Client: The target is a GIY-YIG domain-containing protein from Bacteroidota.

Target sequence: MEYVVYILYSRRFDKTYVGCTSSIISRFHSHNTYATKGWTVRYRPWEVIHIAFFDTKPEALSKEKWFKTGAGRRHKDTLVQAFLKSN

Starting antibody Fv: VH: QVQLVQSGAEVAKPGTSVKLSCKASGYTFTSYFIQWVKQRPGQGLEWIGTIFPGNGSTGYAQKFQGKATLTADKSSKTVYMHLSSLASEDSAVYYCARSSFYDIGTLEYWGQGTSVTVSS VL: DIVMTQSHLSMSTSLGDPVSITCKASQDIDDYLAWYQQKPGQSPRRLIYSASKRAIGVPDRFTGSGAGTDFTFTISSVQAEDLAVYYCQQGKRFPLTFGGGTKLEIK

Predicted complex (target, then binder):
């Protein structure tokens, strides 16, 4: 439960961001409000479209890496389309 | 006005299951996380898990993995918590609460609670 | 898991007097700290978030302070309706965790 892989979607810019953190609450808050630097600041606002919890950092990093592969990107695209269809 | 209305009290036998509901109104249901919290008689508050009704994503405290299952129904704006294999330690009041939009760790609005009593 | 400790299970005070309730986190939670009030038979109500910000509709006699690991909740002049259990809660990391609660009583 300590580690989280998350996918953010910027509806305004049609961008996704895949991240891995032990602090999803503060990291999501930072992506949308507190941070003044970084790639995600350019594409605010962000919405969470997927979260997954892991007990260990290696498991979480493995999943994050998977979302950046061809198969993972295709799955991410389906998550975005499902989000857009529902919202 | 934001409102979370929870289902009525449950009395159940050990080994059975129960499904609790939390109906939301007064806000965009799919845009906010819902948290679930347990409170045993005379004890404090314990976080169970979270659900994002926008796409059904869930996360659970390790203690509740396999015990609690959260689902959401967008058409009825209702979140459900299924508790399986009930035991005496599951007797408690269960709350649903809505997080703030950006600060998902704070529990801004609370339901009235549902009492579950597991009796042999 | 981040352990939240409220060192006093109960505190006694007189109407009109100030009271302060403390809360310690087992690790740095920045300002991701909320305070909840729970009256008998009722659900919790958020009073303070971000360590020091009052929720809408909360009287200004309720204040919060602190950051990092040490937090304080203060009622400047206790009223009869303030008799409740008060919980702190960290909201920086999952699992969300609560302090054990401090019951406020009138002498």
């Amino acid at each position: 439960m300590e580690y989280v892989v998350y996918i953010l979607y910027s509806r305004r810019f049609d961008k996704t961001y895949v991240g891995c953190t032990s602090s999803i609450i503060s990291r999501f808050h930072s992506h949308n409000t507190y941070a003044t630097k970084g790639w995600t600041v350019r594409y605010r606002p962000w919405e969470v479209i997927h979260i997954a919890f892991f007990d260990t950092k290696p498991e979480a990093l493995s999943k994050e890496k998977w979302f950046k592969t061809g198969a993972g990107r295709r799955h991410k695209d389906t998550l975005v389309q499902a989000f857009l269809k529902s919202n | 006005q934001v409102q979370l209305v929870q289902s009525g009290a449950e009395v159940a036998k050990p080994g059975t299951s129960v499904k609790l509901s939390c109906k939301a109104s007064g806000y965009t249901f799919t845009s906010y996380f819902i948290q679930w919290v347990k409170q045993r008689p005379g004890q404090g508050l314990e976080w169970i898990g979270t659900i994002f009704p926008g796409n059904g994503s869930t996360g659970y405290a390790q203690k509740f993995q396999g015990k609690a299952t959260l689902t959401a129904d967008k058409s009825s704006k209702t979140v459900y918590m299924h508790l399986s294999s009930l035991a005496s330690e599951d007797s408690a009041v269960y709350y649903c609460a809505r997080s703030s939009f950006y600060d998902i760790g704070t529990l801004e609005y609370w339901g009235q609670g549902t009492s579950v009593t597991v009796s042999s | 898991d981040i352990v939240m400790t409220q060192s006093h299970l109960s505190m006694s005070t007189s109407l009109g007097d100030p009271v302060s309730i403390t809360c310690k986190a087992s690790q740095d939670i920045d300002d991701y700290l909320a305070w909840y009030q729970q009256k008998p038979g009722q659900s919790p109500r958020r009073l303070i978030y971000s360590a020091s910000k009052r929720a809408i509709g909360v009287p200004d006699r309720f204040t919060g302070s602190g950051a990092g690991t040490d937090f304080t909740f203060t009622i400047s002049s206790v009223q009869a309706e303030d008799l409740a259990v008060y919980y702190c809660q960290q909201g920086k990391r999952f699992p969300l965790t609560f302090g054990g609660g401090t019951k406020l009583e009138i002498k």

Consultant: All structures and effects here are computed predictions, judged at the binding interface, rather than measurements.

Client: Numbering each chain sequentially, what does HC F33R/Y102H do?

Consultant: The predicted effect is negative. In the parent sequence, HC Phe33 in CDR-H1 rests on target Ile51, and HC Tyr102 in CDR-H3 lies against target Phe28, Asn32 and Thr33. The mutant has no reliable pose. A charge beside isoleucine or a smaller, more polar ring could each cost packing, but their effects cannot be separated.

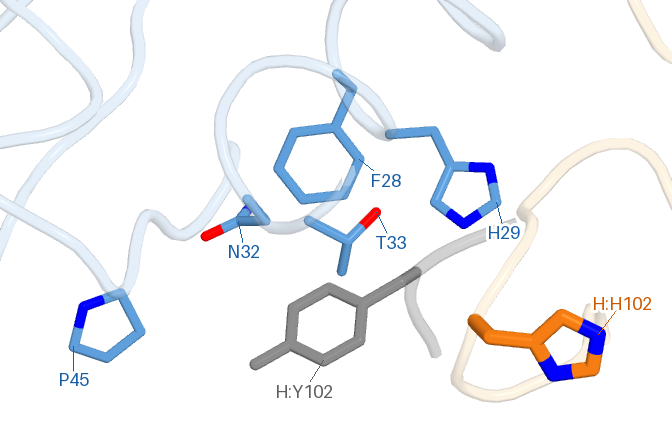
HC Y102H is overlaid on the parent pose near target Phe28, Asn32 and Thr33, with the old side chain gray, the new one orange and target residues blue. Each close-up shows one of several predicted models, with close polar atoms joined by dashes; the description keeps to bonds found in a majority of the models.

Client: What about LC F94N?

Consultant: Its predicted effect is neutral, so it is not kept. LC Phe94 in CDR-L3 covers target Met1, Ile24, Ile25 and Phe53, whereas asparagine keeps only Ile24. New contacts may compensate: HC Phe101 reaches target Val48, HC Ile104 reaches target Ile24, and LC Asp31 forms a salt bridge with target Arg27.

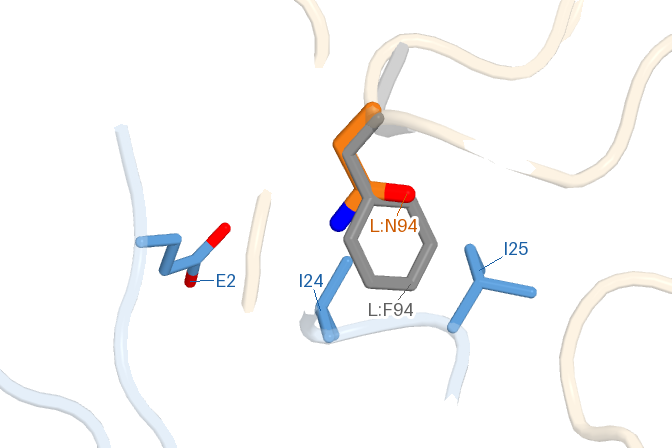
LC F94N is shown near target Ile24 and Ile25, with the parent overlaid on the new pose.

Client: And HC F33Y?

Consultant: This change has a negative predicted effect. It only adds a hydroxyl to the ring that meets target Ile51, yet the complex can no longer be modelled with confidence. I infer that this greasy spot has little room for a polar group.

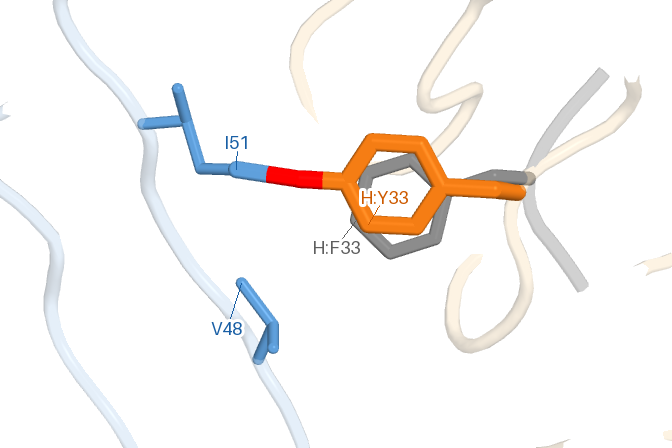
HC F33Y is shown beside target Val48 and Ile51.

Client: How does HC N55D with LC F94D fare?

Consultant: The prediction is negative for the pair. HC Asn55 in CDR-H2 grazes target Ile49 and His50, and LC Phe94 sits among hydrophobic side chains. No dependable pose emerges with the aspartates. Burying a carboxylate is costly, which may matter at either site.

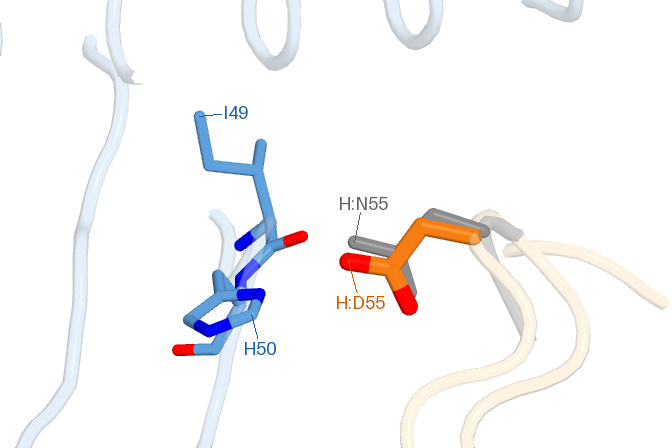
HC N55D is overlaid on the parent pose next to target Ile49 and His50.

Client: What happens with HC S57A?

Consultant: The predicted effect is positive, and this mutant becomes the parent sequence. Serine in CDR-H2 only brushes target Ile51, while alanine settles against both Ile51 and Phe53. Removing the hydroxyl probably suits this nonpolar strand surface. Elsewhere, LC Lys92 gains a backbone hydrogen bond to target Ser23, while HC Thr30 loses its bond to target Asn87.

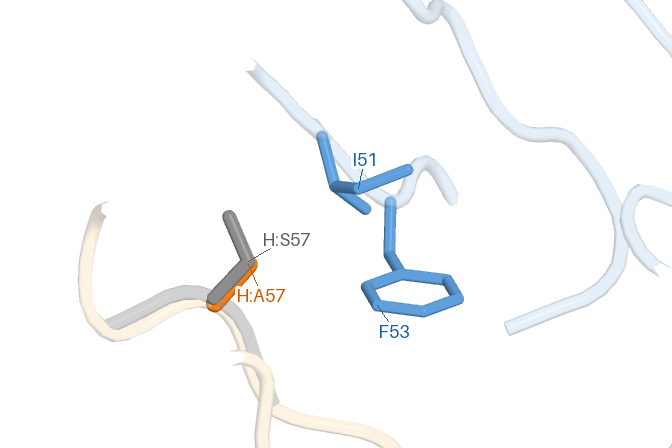
HC S57A is shown against target Ile51 and Phe53, with the parent overlaid on the new pose.

Client: What does HC I104R do?

Consultant: It comes out neutral in the prediction and is not adopted. Isoleucine in CDR-H3 nestles against Ile25 and Phe28 on the target helix. Arginine trades that for a hydrogen bond to target Tyr34, while HC Phe101 shifts from target Glu47 to Phe28 and Val48. The gains and losses seem to cancel.

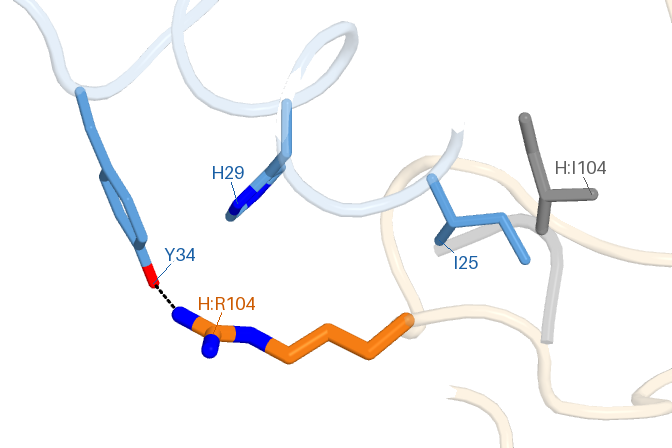
HC I104R is shown near target Ile25, His29 and Tyr34, with the parent overlaid on the new pose.

Client: And LC F94I?

Consultant: The predicted effect is strongly negative. Phenylalanine here contacts target Met1, Ile24 and Ile25, and isoleucine leaves no trustworthy pose. Since asparagine was tolerated in an earlier parent, greasiness alone is not the requirement. Branching near the backbone may disturb the loop, though that is a guess.

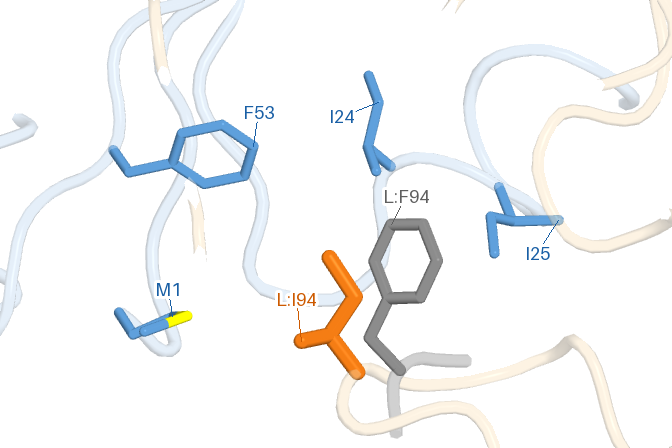
LC F94I is shown among target Met1, Ile24, Ile25 and Phe53.

Client: What about LC Y32F?

Consultant: The predicted effect is negligible, and tyrosine stays. This CDR-L1 residue touches target Ile25, Ser26, His29 and Tyr34, and hydrogen-bonds to His29. Phenylalanine keeps only the packing with Ser26 and His29, which suggests that the ring matters more than its hydroxyl.

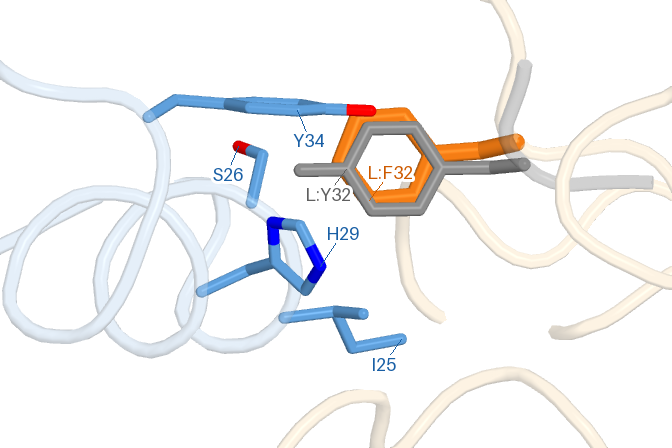
LC Y32F is shown beside target Ile25, Ser26, His29 and Tyr34.

Client: How does LC K92D compare?

Consultant: Here the predicted effect is negative. The lysine in CDR-L3 makes a backbone hydrogen bond to target Ser23; aspartate loses it and merely skims target Ile25 and Ser26. HC Asp103 also leaves target His29, although HC Thr30 regains target Asn87. The charge reversal may shift how the loop sits.

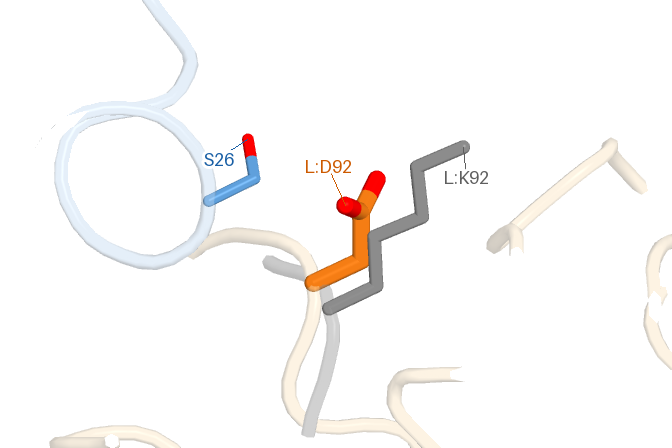
LC K92D is shown near target Ser26.

Client: And HC T58A?

Consultant: A positive effect is predicted, so it joins S57A in the parent sequence. Both threonine and alanine at this CDR-H2 position make only glancing contact with target Phe53, so the contacts do not explain the gain.

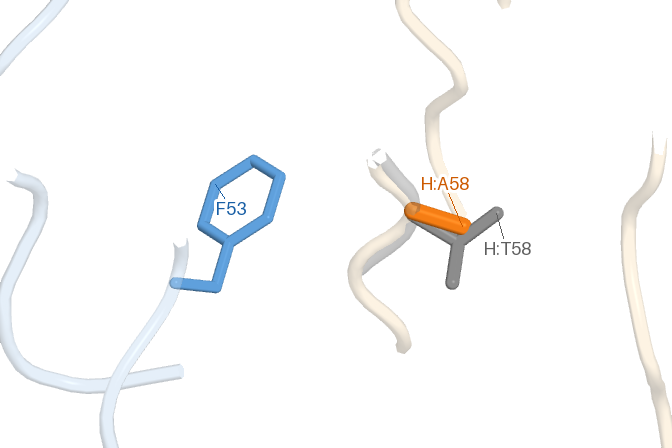
HC T58A is shown near target Phe53.

Client: What does LC D31G do?

Consultant: Its predicted effect is positive, and it is carried forward. Aspartate in CDR-L1 hydrogen-bonds to target Tyr34, while glycine has no consistent contact with the target. The bond may have been worth less than the cost of stripping water from the carboxylate, or glycine may relax the loop.

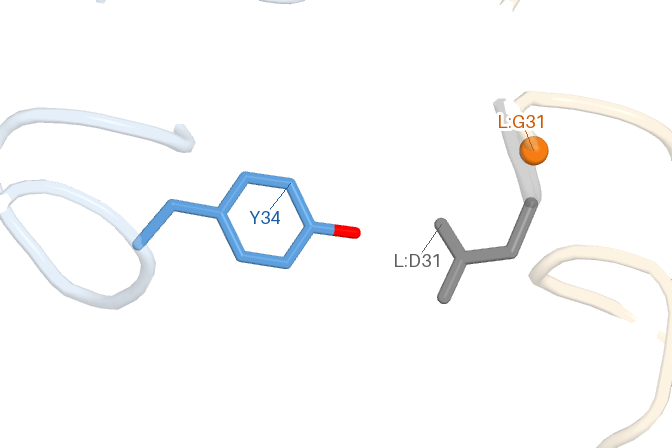
LC D31G is shown near target Tyr34.

Client: What about LC G91A/R93K?

Consultant: Together they have a negative predicted effect. In CDR-L3, LC Arg93 hydrogen-bonds to the backbone of target Ser22, whereas lysine only flanks target Glu2, Ser22 and Ile25. Alanine, like the glycine it replaces, sits at the edge of Ile25. Losing the bond is a plausible cause, but the added methyl could also contribute.

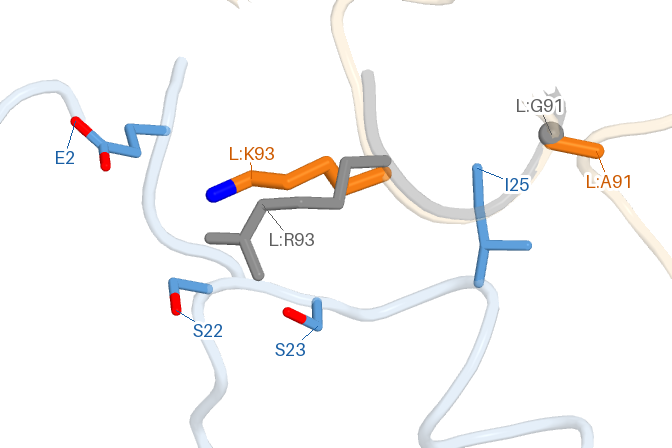
LC G91A/R93K is shown near target Glu2, Ser22, Ser23 and Ile25.

Client: How does HC T28N/Y102F fare?

Consultant: The prediction is positive, and both changes enter the parent sequence. In CDR-H1, threonine hardly reaches target Asn87, while asparagine hydrogen-bonds to it. HC Phe102 keeps the tyrosine's packing with target Phe28 and Asn32 and adds Pro45, a nonpolar neighbor suited to a bare ring. LC Arg93 also gains a bond to target Ser23. Neither change can be credited alone.

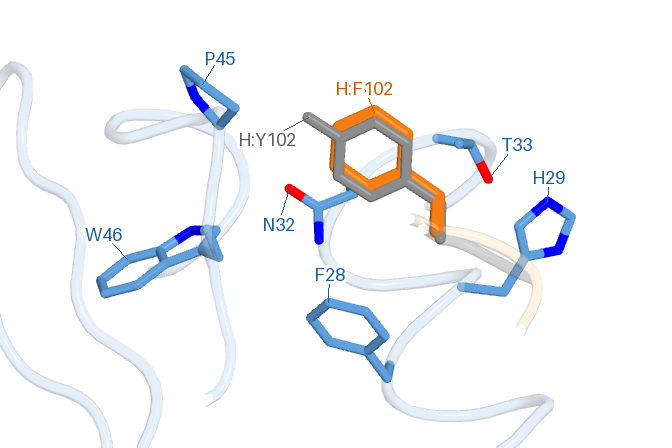
HC Y102F is shown among target Phe28, Asn32, Pro45 and Trp46.

Client: And LC G91V?

Consultant: A large negative effect is predicted. Valine has no more contact with target Ile25 than glycine does, but its neighbors rearrange. LC Tyr32 loses its hydrogen bonds to target His29 and Tyr34, and LC Arg93 loses its bond to the target Ser22 backbone. That arginine gains a salt bridge to target Glu2, and LC Phe94 reaches target Phe53, evidently without making up the loss. Bulk here probably displaces the loops.

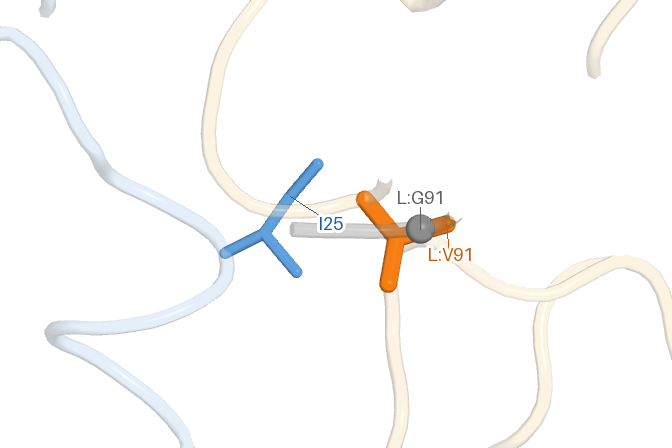
LC G91V is shown beside target Ile25.

Client: What happens with HC F52D?

Consultant: The predicted effect is sharply negative. The CDR-H2 phenylalanine lies across Val48, Ile49 and Ile51 on the target strand, and the mutant cannot be placed confidently. A short, charged side chain is probably a poor match for that hydrophobic surface.

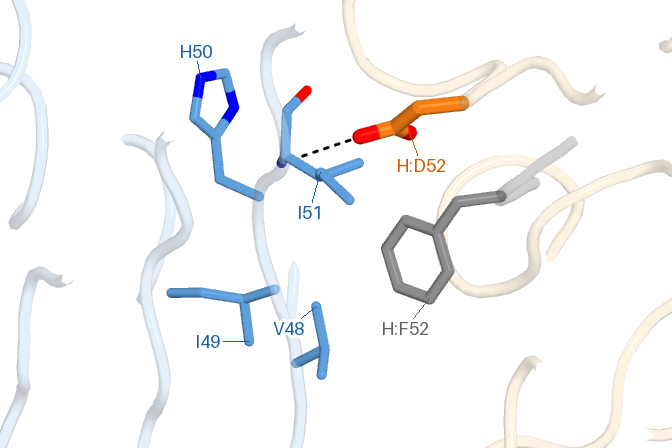
HC F52D is shown against target Val48, Ile49, His50 and Ile51.

Client: Which design is best overall?

Consultant: The one carrying HC T28N/S57A/T58A/Y102F and LC D31G. Its predicted effect relative to the start is strongly positive, and its interface is modelled with confidence.

Final sequence: VH: QVQLVQSGAEVAKPGTSVKLSCKASGYNFTSYFIQWVKQRPGQGLEWIGTIFPGNGAAGYAQKFQGKATLTADKSSKTVYMHLSSLASEDSAVYYCARSSFFDIGTLEYWGQGTSVTVSS VL: DIVMTQSHLSMSTSLGDPVSITCKASQDIDGYLAWYQQKPGQSPRRLIYSASKRAIGVPDRFTGSGAGTDFTFTISSVQAEDLAVYYCQQGKRFPLTFGGGTKLEIK

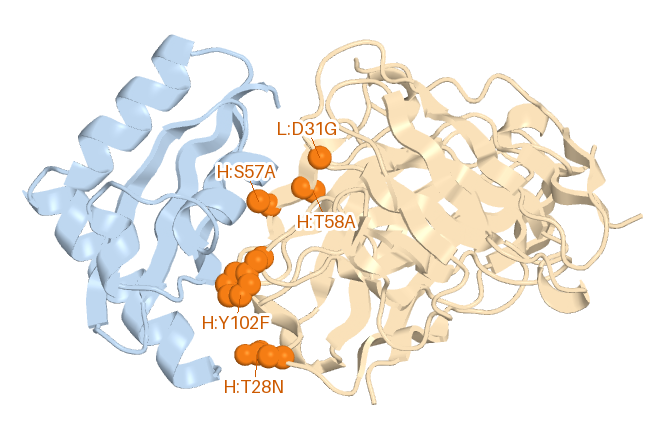
The final complex is shown with the target pale blue, the binder pale orange and the changed side chains as orange spheres.

Client: What does this target want from a binder?

Consultant: The predictions favor nonpolar cover for the target strand from Val48 to Phe53, with phenylalanine at HC 33 and 52 and alanine at HC 57 and 58. Along the target helix, they favor rings at HC 102 and LC 32. HC Ile104 and LC Phe94 pack there too, though arginine and asparagine, respectively, are tolerated.

Hydrogen bonds line the edges, from HC Asn28 and Thr30 to target Asn87, HC Asn55 to target His50 and Ile51, and LC Arg93 to target Ser22 and Ser23. Glycine is preferred at LC 31 and 91. The predictions argue against polar or charged replacements at HC 33 and 52, bulk at LC 91, aspartate at LC 92 and isoleucine at LC 94.